# Mutating a nanobody against KapB

The target is the sporulation phosphorelay system protein KapB.

Target sequence: MHVEFIQAKYKTGVYIGELLEKRESEQKGLMKVLAVVKHPTQGDLHQPKQSDVAYFHQRKALAEFEKTWVPLATVTLYKGEVPSYKDSLKTAWQEKYDQLSTKQTPFAQLSIQHLKELRTEYGI

Starting nanobody sequence: QLQLVESGGGLVQAGGSMRLSCAASRNIVLYSLGWHRQAPGKQRELVAKISGTSTDYADSVKGRFTISRDNTKNTVYLQMNSLKVEDTAVYYCAAQFLQSPFVYWGQGTQVTVSS

The predicted pose of the binder on its target:
């Protein structure tokens, strides 16, 4: 059986996974996470990239093999090599950190603090 | 920061061959990778790009240059055959993470083709 890999978005993160189920009436698919492409943005989803919000949220990447519903509109076929979950998490974390490190904003500084805590929690 | 270190440049006779290497400081599976060059008095131009298994080449090098990558060694290569004097330039390795506008650059390696 040919396994079909997908790339999909869950909140602000982007992942590679297996599409386990589609619910077209609800426009969502059940994805089993295999790799992290883009680490989630830190902060409030309703007030993105702002630091002076009532509550600045720390946002973890989805775990390896976690099953979650993703919007079908964000699903595309993935045809590349799938990196190991740990390598992909390390890369995605580092890319987010590097991008924020070039900025001098309070949002970037606070995001970096949360990312450093997440690095410890991930063990990377 | 992703670090890129080029090697393999130098002096070569026209018609000869040369292979450039670019070592990356971390896993490159999800990166788009490429080689650019800049000749004296010219603007930097794309030479070759590899994204996944898809490759793209400047018209001036098609059929003579081949880009490849070894993800297990975090290395990208440029095989240059049938070299011409006009290929003389500093060659730069470049890497871009998917959907990021930011491009990582190496320091460059000189390639000089003599007649």
């Amino acid at each position: 059986m040919h396994v079909e890999f997908i790339q999909a978005k869950y909140k602000t993160g982007v992942y590679i996974g297996e599409l386990l189920e589609k619910r077209e009436s609800e426009q969502k698919g059940l994805m089993k996470v295999l790799a992290v492409v883009k680490h989630p943005t830190q902060g409030d989803l309703h007030q993105p990239k702002q630091s002076d919000v009532a509550y600045f949220h720390q946002r973890k990447a989805l775990a390896e093999f976690e099953k979650t519903w993703v919007p079908l509109a964000t699903v595309t076929l993935y045809k590349g090599e799938v990196p190991s979950y740990k390598d992909s998490l390390k890369t995605a974390w580092q890319e987010k950190y590097d991008q924020l490190s070039t900025k001098q904003t309070p949002f970037a500084q606070l995001s970096i603090q949360h990312l450093k805590e997440l690095r410890t929690e991930y063990g990377i | 920061q992703l670090q890129l270190v080029e090697s393999g440049g130098g002096l070569v006779q026209a018609g000869g061959s040369m292979r450039l290497s670019c070592a990356a400081s971390r896993n490159i599976v999800l990166y788009s990778l490429g080689w650019h060059r800049q000749a004296p008095g010219k603007q930097r131009e794309l030479v070759a790009k590899i994204s996944g298994t898809s490759t793209d080449y400047a018209d001036s090098v098609k059929g003579r240059f081949t880009i490849s990558r070894d993800n297990t060694k975090n290395t990208v290569y440029l095989q240059m055959n049938s070299l011409k004097v006009e290929d003389t330039a500093v060659y730069y390795c470049a890497a871009q993470f998917l959907q990021s506008p930011f491009v990582y650059w190496g320091q460059g390696t000189q390639v000089t083709v003599s007649s």

All structures and binding effects described here are computed predictions, not measurements.

## 1. Y31D

Numbering each chain sequentially, the binder's Y31 lies in CDR1. It rests against target T91 and E95 and hydrogen-bonds to E95. What does Y31D do to the interaction?

It is predicted to loosen it, so Y31 stays. The mutant cannot be placed reliably on the target, but aspartate probably gives up the ring's packing and brings a negative charge toward E95.

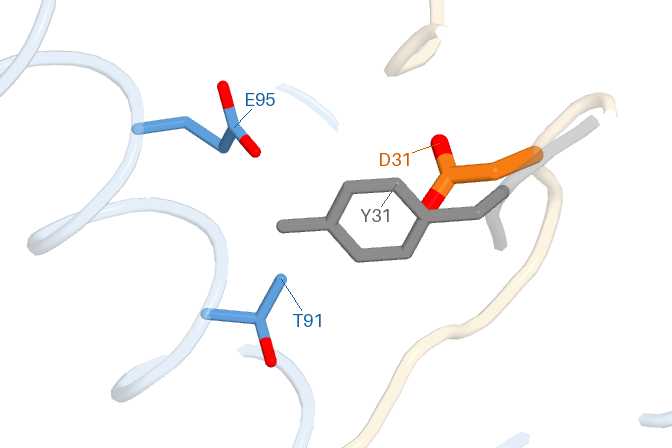
Y31D overlaid on the earlier design's pose near target T91 and E95, with the old side chain gray, the new one orange and target residues blue. Only one of the repeated predictions is pictured each time, with dashes for its possible hydrogen bonds; the text follows the consensus of the predictions, so the two can differ.

## 2. F97Y

In the binder's CDR3, F97 touches target V37, T91 and E95. Is F97Y worth pursuing for binding?

Yes, it is predicted to bind far better, and it becomes the best design so far. Tyrosine still lies against T91 and E95 and now hydrogen-bonds to the backbone of V37. Its added hydroxyl likely anchors a ring that already fits.

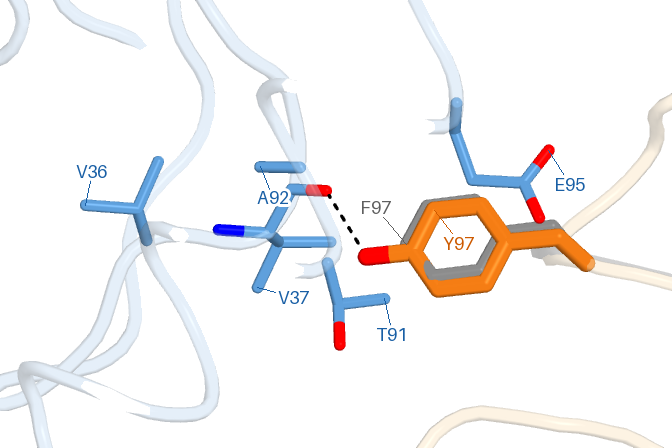
F97Y with target V36, V37, T91, A92 and E95.

## 3. Q99M

The binder's Q99, also in CDR3, makes no lasting contact with the target. In which direction does Q99M push binding?

Upward, in the prediction, and the mutation is kept. Methionine reaches target V14, probably because a flexible, nonpolar chain suits valine better than an amide does. Elsewhere, binder Y97 gains packing against target V37, and binder Q1 meets target D98.

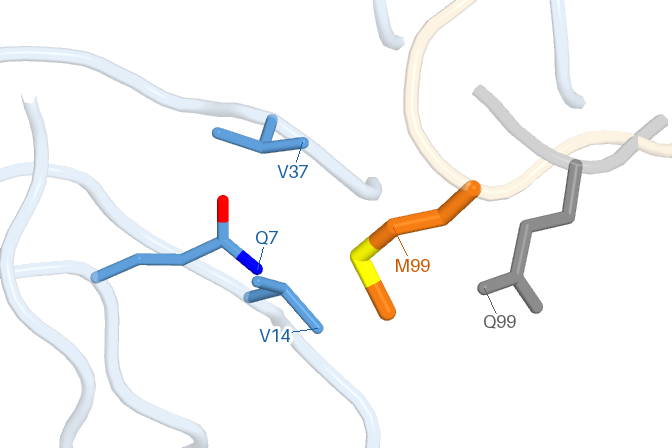
Q99M with target Q7, V14 and V37.

## 4. Y97V

Binder Y97 now touches target V37, T91 and E95 while bonding to the V37 backbone. How does Y97V compare with the best design so far?

It is expected to underperform by a wide margin, and tyrosine stays. No dependable structure of the complex emerges, but valine has neither the ring nor the hydroxyl that this site appears to use.

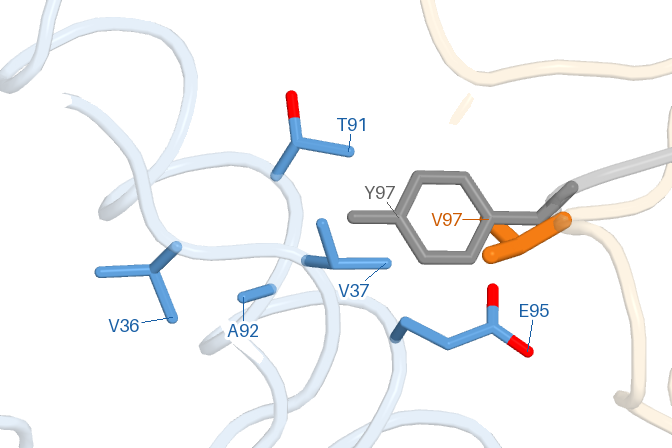
Y97V with target V36, V37, T91, A92 and E95.

## 5. L30F/L98I/F102L

Binder L30 in CDR1 contacts target V37 and P83. In CDR3, L98 touches target V37, while F102 has no stable partner on the target. How should L30F/L98I/F102L rank against the best design so far?

Above it in predicted binding, so all three mutations carry forward. F30 keeps leucine's contacts and adds target I16 and Y78, whereas I98 only grazes target Q7 and V37. L102 meets target D98, which binder Q1 leaves, and binder S100 gains a hydrogen bond to target Q99. Fuller coverage of the hydrophobic patch by F30 is a plausible reason, but this mutant cannot separate the three contributions.

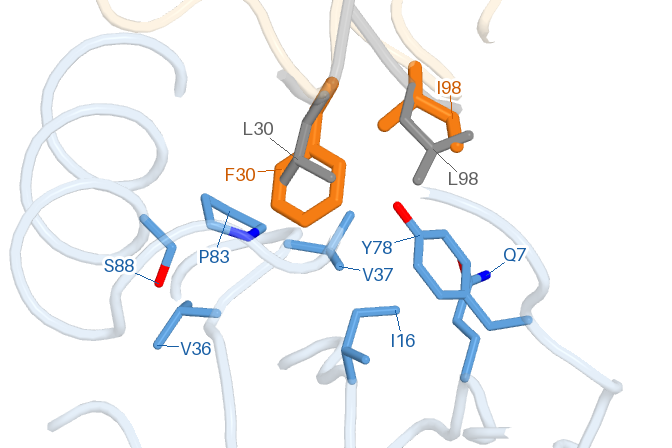
L30F/L98I with target Q7, I16, V36, V37, Y78, P83 and S88.

## 6. V29W

The binder's V29, in CDR1, sits against target E81 and P83. What happens to the interaction with V29W?

The modelled interaction loosens greatly, and valine stays. Tryptophan touches the same residues, but binder N27 shifts to hydrogen-bond with target T91 and the D87 backbone. Hydrogen bonds from binder R26 to target Q94 and from binder N71 to target E81 disappear. The bulky ring may push the loop out of its preferred position.

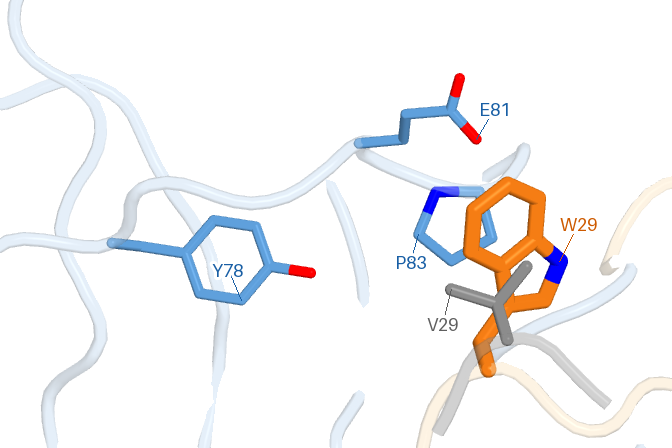
V29W with target Y78, E81 and P83.

## 7. S100D

Binder S100 in CDR3 hydrogen-bonds to target Q99. Is S100D worth taking further?

No, it is predicted to bind worse. Aspartate keeps the bond but puts its negative charge near target E95, so repulsion is the likely cost. Binder R26 also loses its bond to target Q94, and binder N27 its packing against target D87.

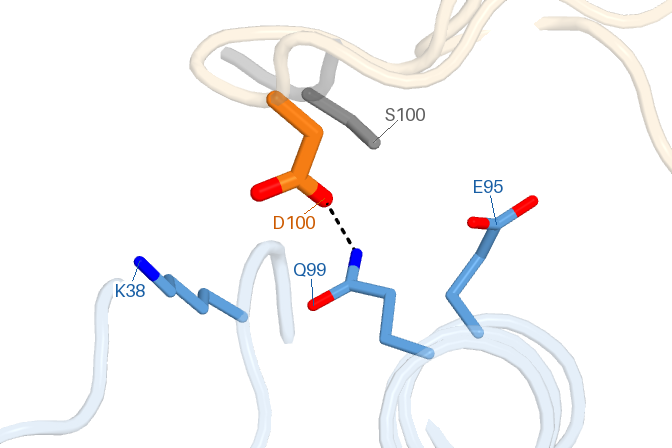
S100D with target K38, E95 and Q99.

## 8. V29H/Y97F/M99F

Binder V29 touches target E81 and P83, and binder M99 touches target V14. Binder Y97 bonds to the target's V37 backbone and lies against V37, T91 and E95. Which way does V29H/Y97F/M99F move binding?

Sharply downward, as computed, so none of these mutations is kept. H29 retains valine's partners and F99 spreads across target V14, V37 and K38, but F97 holds only target E95. Binder R26 and N71 lose their hydrogen bonds to target Q94 and E81, respectively. Mutant 2 makes the missing hydroxyl a suspect, though the other mutations may contribute.

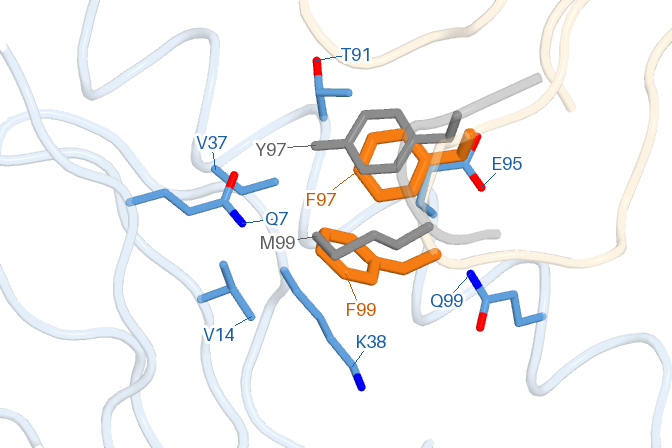
Y97F/M99F with target Q7, V14, V37, K38, T91, E95 and Q99.

## 9. Y104F

At the end of CDR3, binder Y104 hydrogen-bonds to target E95 and D98 and leans on E95. How does Y104F fare against the best design so far?

It is predicted to fall far short, and Y104 stays. Phenylalanine merely brushes the two acids. Binder Y31 also loses contact with target T91, and binder S100 its bond to target Q99. Since only a hydroxyl is removed, its hydrogen bonding probably steadies this side of the interface.

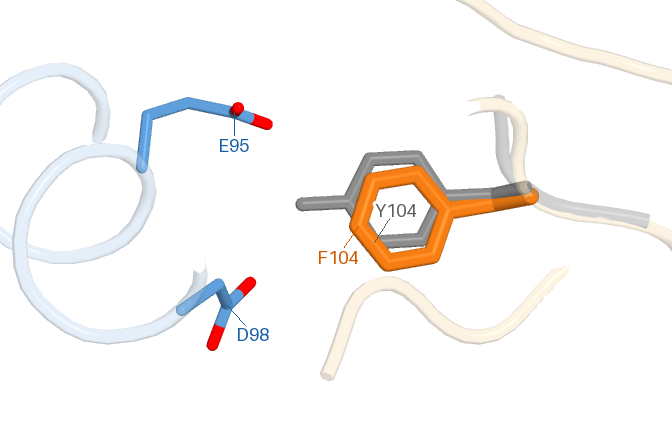
Y104F with target E95 and D98.

## 10. N27D/S100Q/L102R

Binder N27 in CDR1 touches target D87. In CDR3, S100 bonds to target Q99 and L102 rests on target D98. Where does N27D/S100Q/L102R rank?

Far below the best design so far in predicted binding, so it is set aside. D27 still touches D87, now placing acid beside acid. Q100 keeps its bond, R102 only skims target D98 and T102, and binder R26 loses its bond to target Q94. Repulsion and lost packing could both matter, but no single mutation can be blamed.

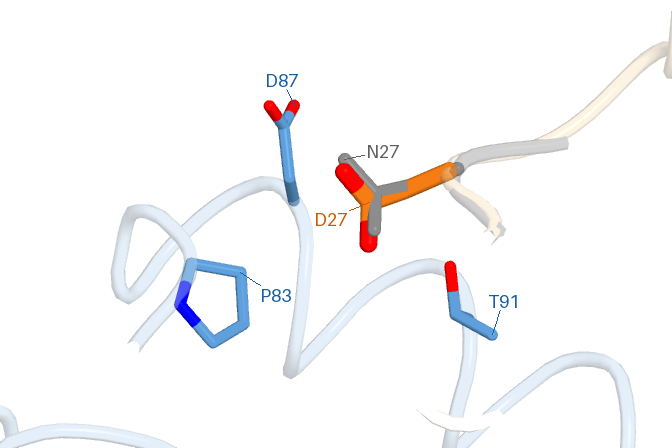
N27D with target P83, D87 and T91.

## 11. Y97M

Binder Y97 spans target V37, T91 and E95, with its hydrogen bond to the V37 backbone. What does Y97M do to the interaction?

It loosens it greatly in the prediction and is not kept. Methionine contacts only E95. Binder S100 gains a bond to target E95, while binder R26 loses its bond to target Q94 and binder N27 leaves target D87. A flexible hydrophobic chain apparently cannot replace a rigid ring tipped with a hydroxyl.

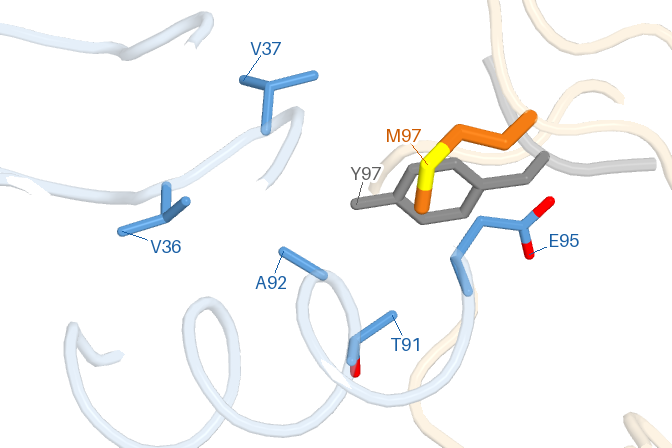
Y97M with target V36, V37, T91, A92 and E95.

## 12. F30S/I98V/S100D

Binder F30 covers target I16, V37, Y78 and P83. Binder I98 lightly touches target Q7 and V37, and binder S100 bonds to target Q99. Is F30S/I98V/S100D worth pursuing?

No, its predicted binding is far worse. Its position on the target is too uncertain to read contacts from. Serine would probably leave the hydrophobic patch uncovered, and S100D is unfavorable alone, but each mutation's share is unknown.

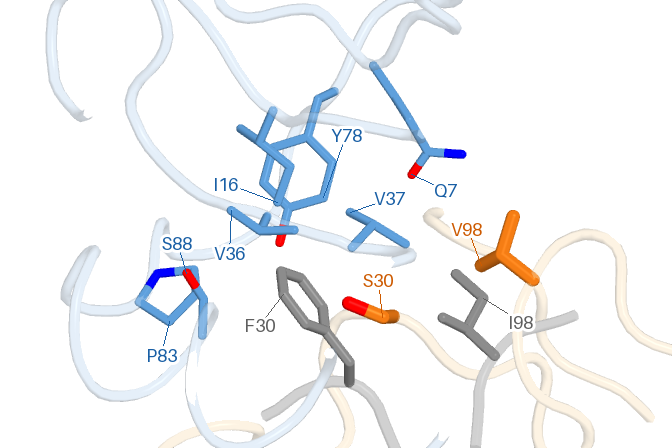
F30S/I98V with target Q7, I16, V36, V37, Y78, P83 and S88.

## 13. M99E

Binder M99 lies against target V14. In which direction does M99E push binding?

Downward, as modelled, so methionine stays. Glutamate finds no lasting contact, and binder N27 slips off target D87. Like the original glutamine, it is probably too polar to settle against valine.

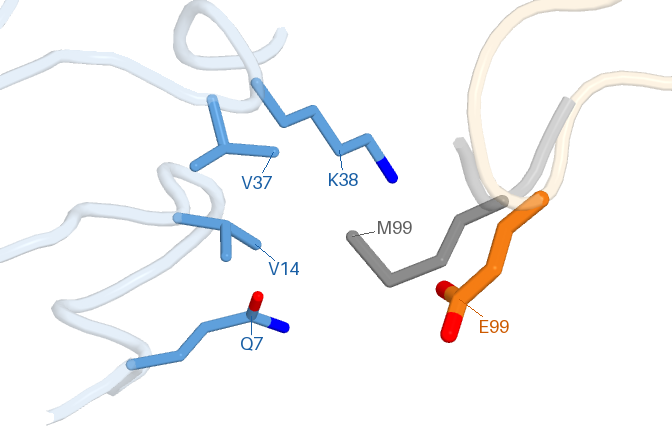
M99E with target Q7, V14, V37 and K38.

## 14. Y97W

The ring of binder Y97 meets target V37, T91 and E95, and its hydroxyl reaches the V37 backbone. How does Y97W compare with the best design so far?

It is expected to underperform badly, and tyrosine stays. Tryptophan touches target V37, K38 and E95 but loses T91 and the backbone bond, while binder R26 loses its bond to target Q94. Its ring NH can donate a hydrogen bond, but probably sits in the wrong place to stand in for the hydroxyl.

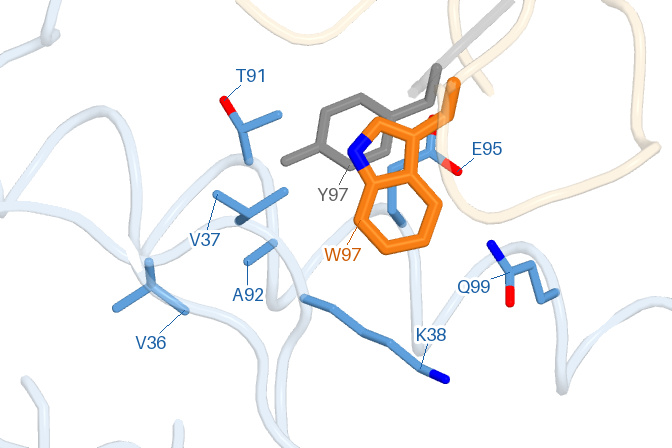
Y97W with target V36, V37, K38, T91, A92, E95 and Q99.

## 15. Y97V

With L30F/L98I/F102L now in place, binder Y97 has the same backbone bond and contacts with target V37, T91 and E95 as before mutant 4. How should Y97V rank in this setting?

Far below the best design so far, by prediction, and it is again set aside. This time the contacts can be read, and valine reaches only E95. Binder Q1, F30 and S100 gain contacts while R26, N27 and Y31 lose some, a rearrangement that apparently cannot make up for the missing tyrosine.

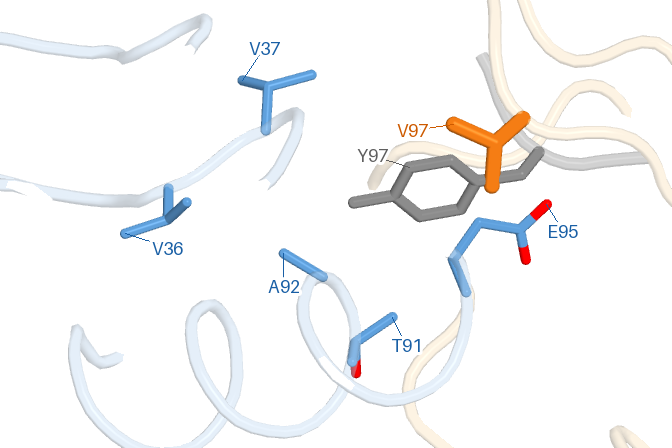
Y97V with target V36, V37, T91, A92 and E95.

## 16. F30M

Binder F30 nestles among target I16, V37, Y78 and P83. What does F30M do to the interaction?

It is predicted to loosen it greatly, so phenylalanine stays. Methionine keeps I16, V37 and P83 but misses Y78, and binder N27 loses target D87. This suggests that the patch favors a broad aromatic side chain that reaches Y78, which the original leucine also misses.

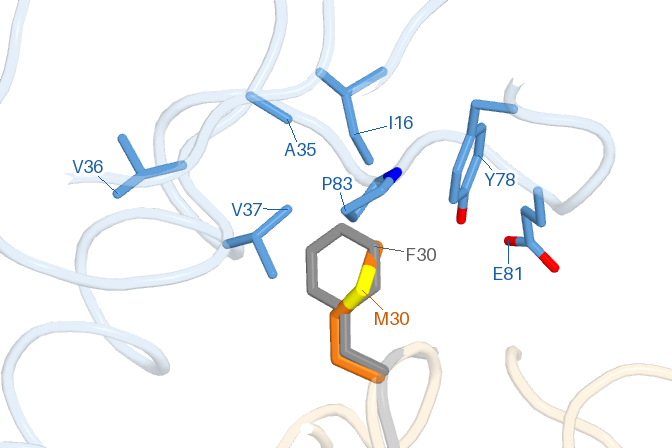
F30M with target I16, A35, V36, V37, Y78, E81 and P83.

## What does KapB want from a binder?

The best design overall is mutant 5, which carries L30F/F97Y/L98I/Q99M/F102L and is predicted to bind far better than the starting nanobody, with a confidently modelled interface.

Final sequence: QLQLVESGGGLVQAGGSMRLSCAASRNIVFYSLGWHRQAPGKQRELVAKISGTSTDYADSVKGRFTISRDNTKNTVYLQMNSLKVEDTAVYYCAAQYIMSPLVYWGQGTQVTVSS

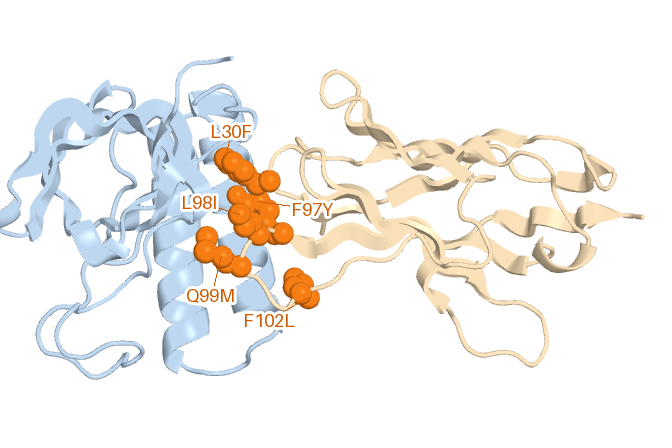
The whole final complex, with the target pale blue, the binder pale orange and side chains that differ from the start as orange spheres.

The predictions favor tyrosines that both pack and hydrogen-bond. Binder Y97 links the backbone of target V37 to the helix bearing T91 and E95, and phenylalanine, valine, methionine and tryptophan all fare far worse there. Binder Y104 appears to need its hydroxyl for target E95 and D98, and binder Y31 also bonds to E95.

On the nonpolar surface, they favor phenylalanine at binder position 30, against target I16, V37, Y78 and P83, and methionine at binder position 99, against target V14. Compact valine suits binder position 29 far better than bulky tryptophan. Binder I98 and L102 are never tested alone, so their individual value remains open.

Finally, the target presents an acidic face of D87, E95 and D98, and binder R26 forms salt bridges with the latter two. The predictions favor keeping neutral hydrogen-bonding side chains nearby, such as binder Y31 and S100, and avoiding acids at binder positions 31, 99, 100 and possibly 27.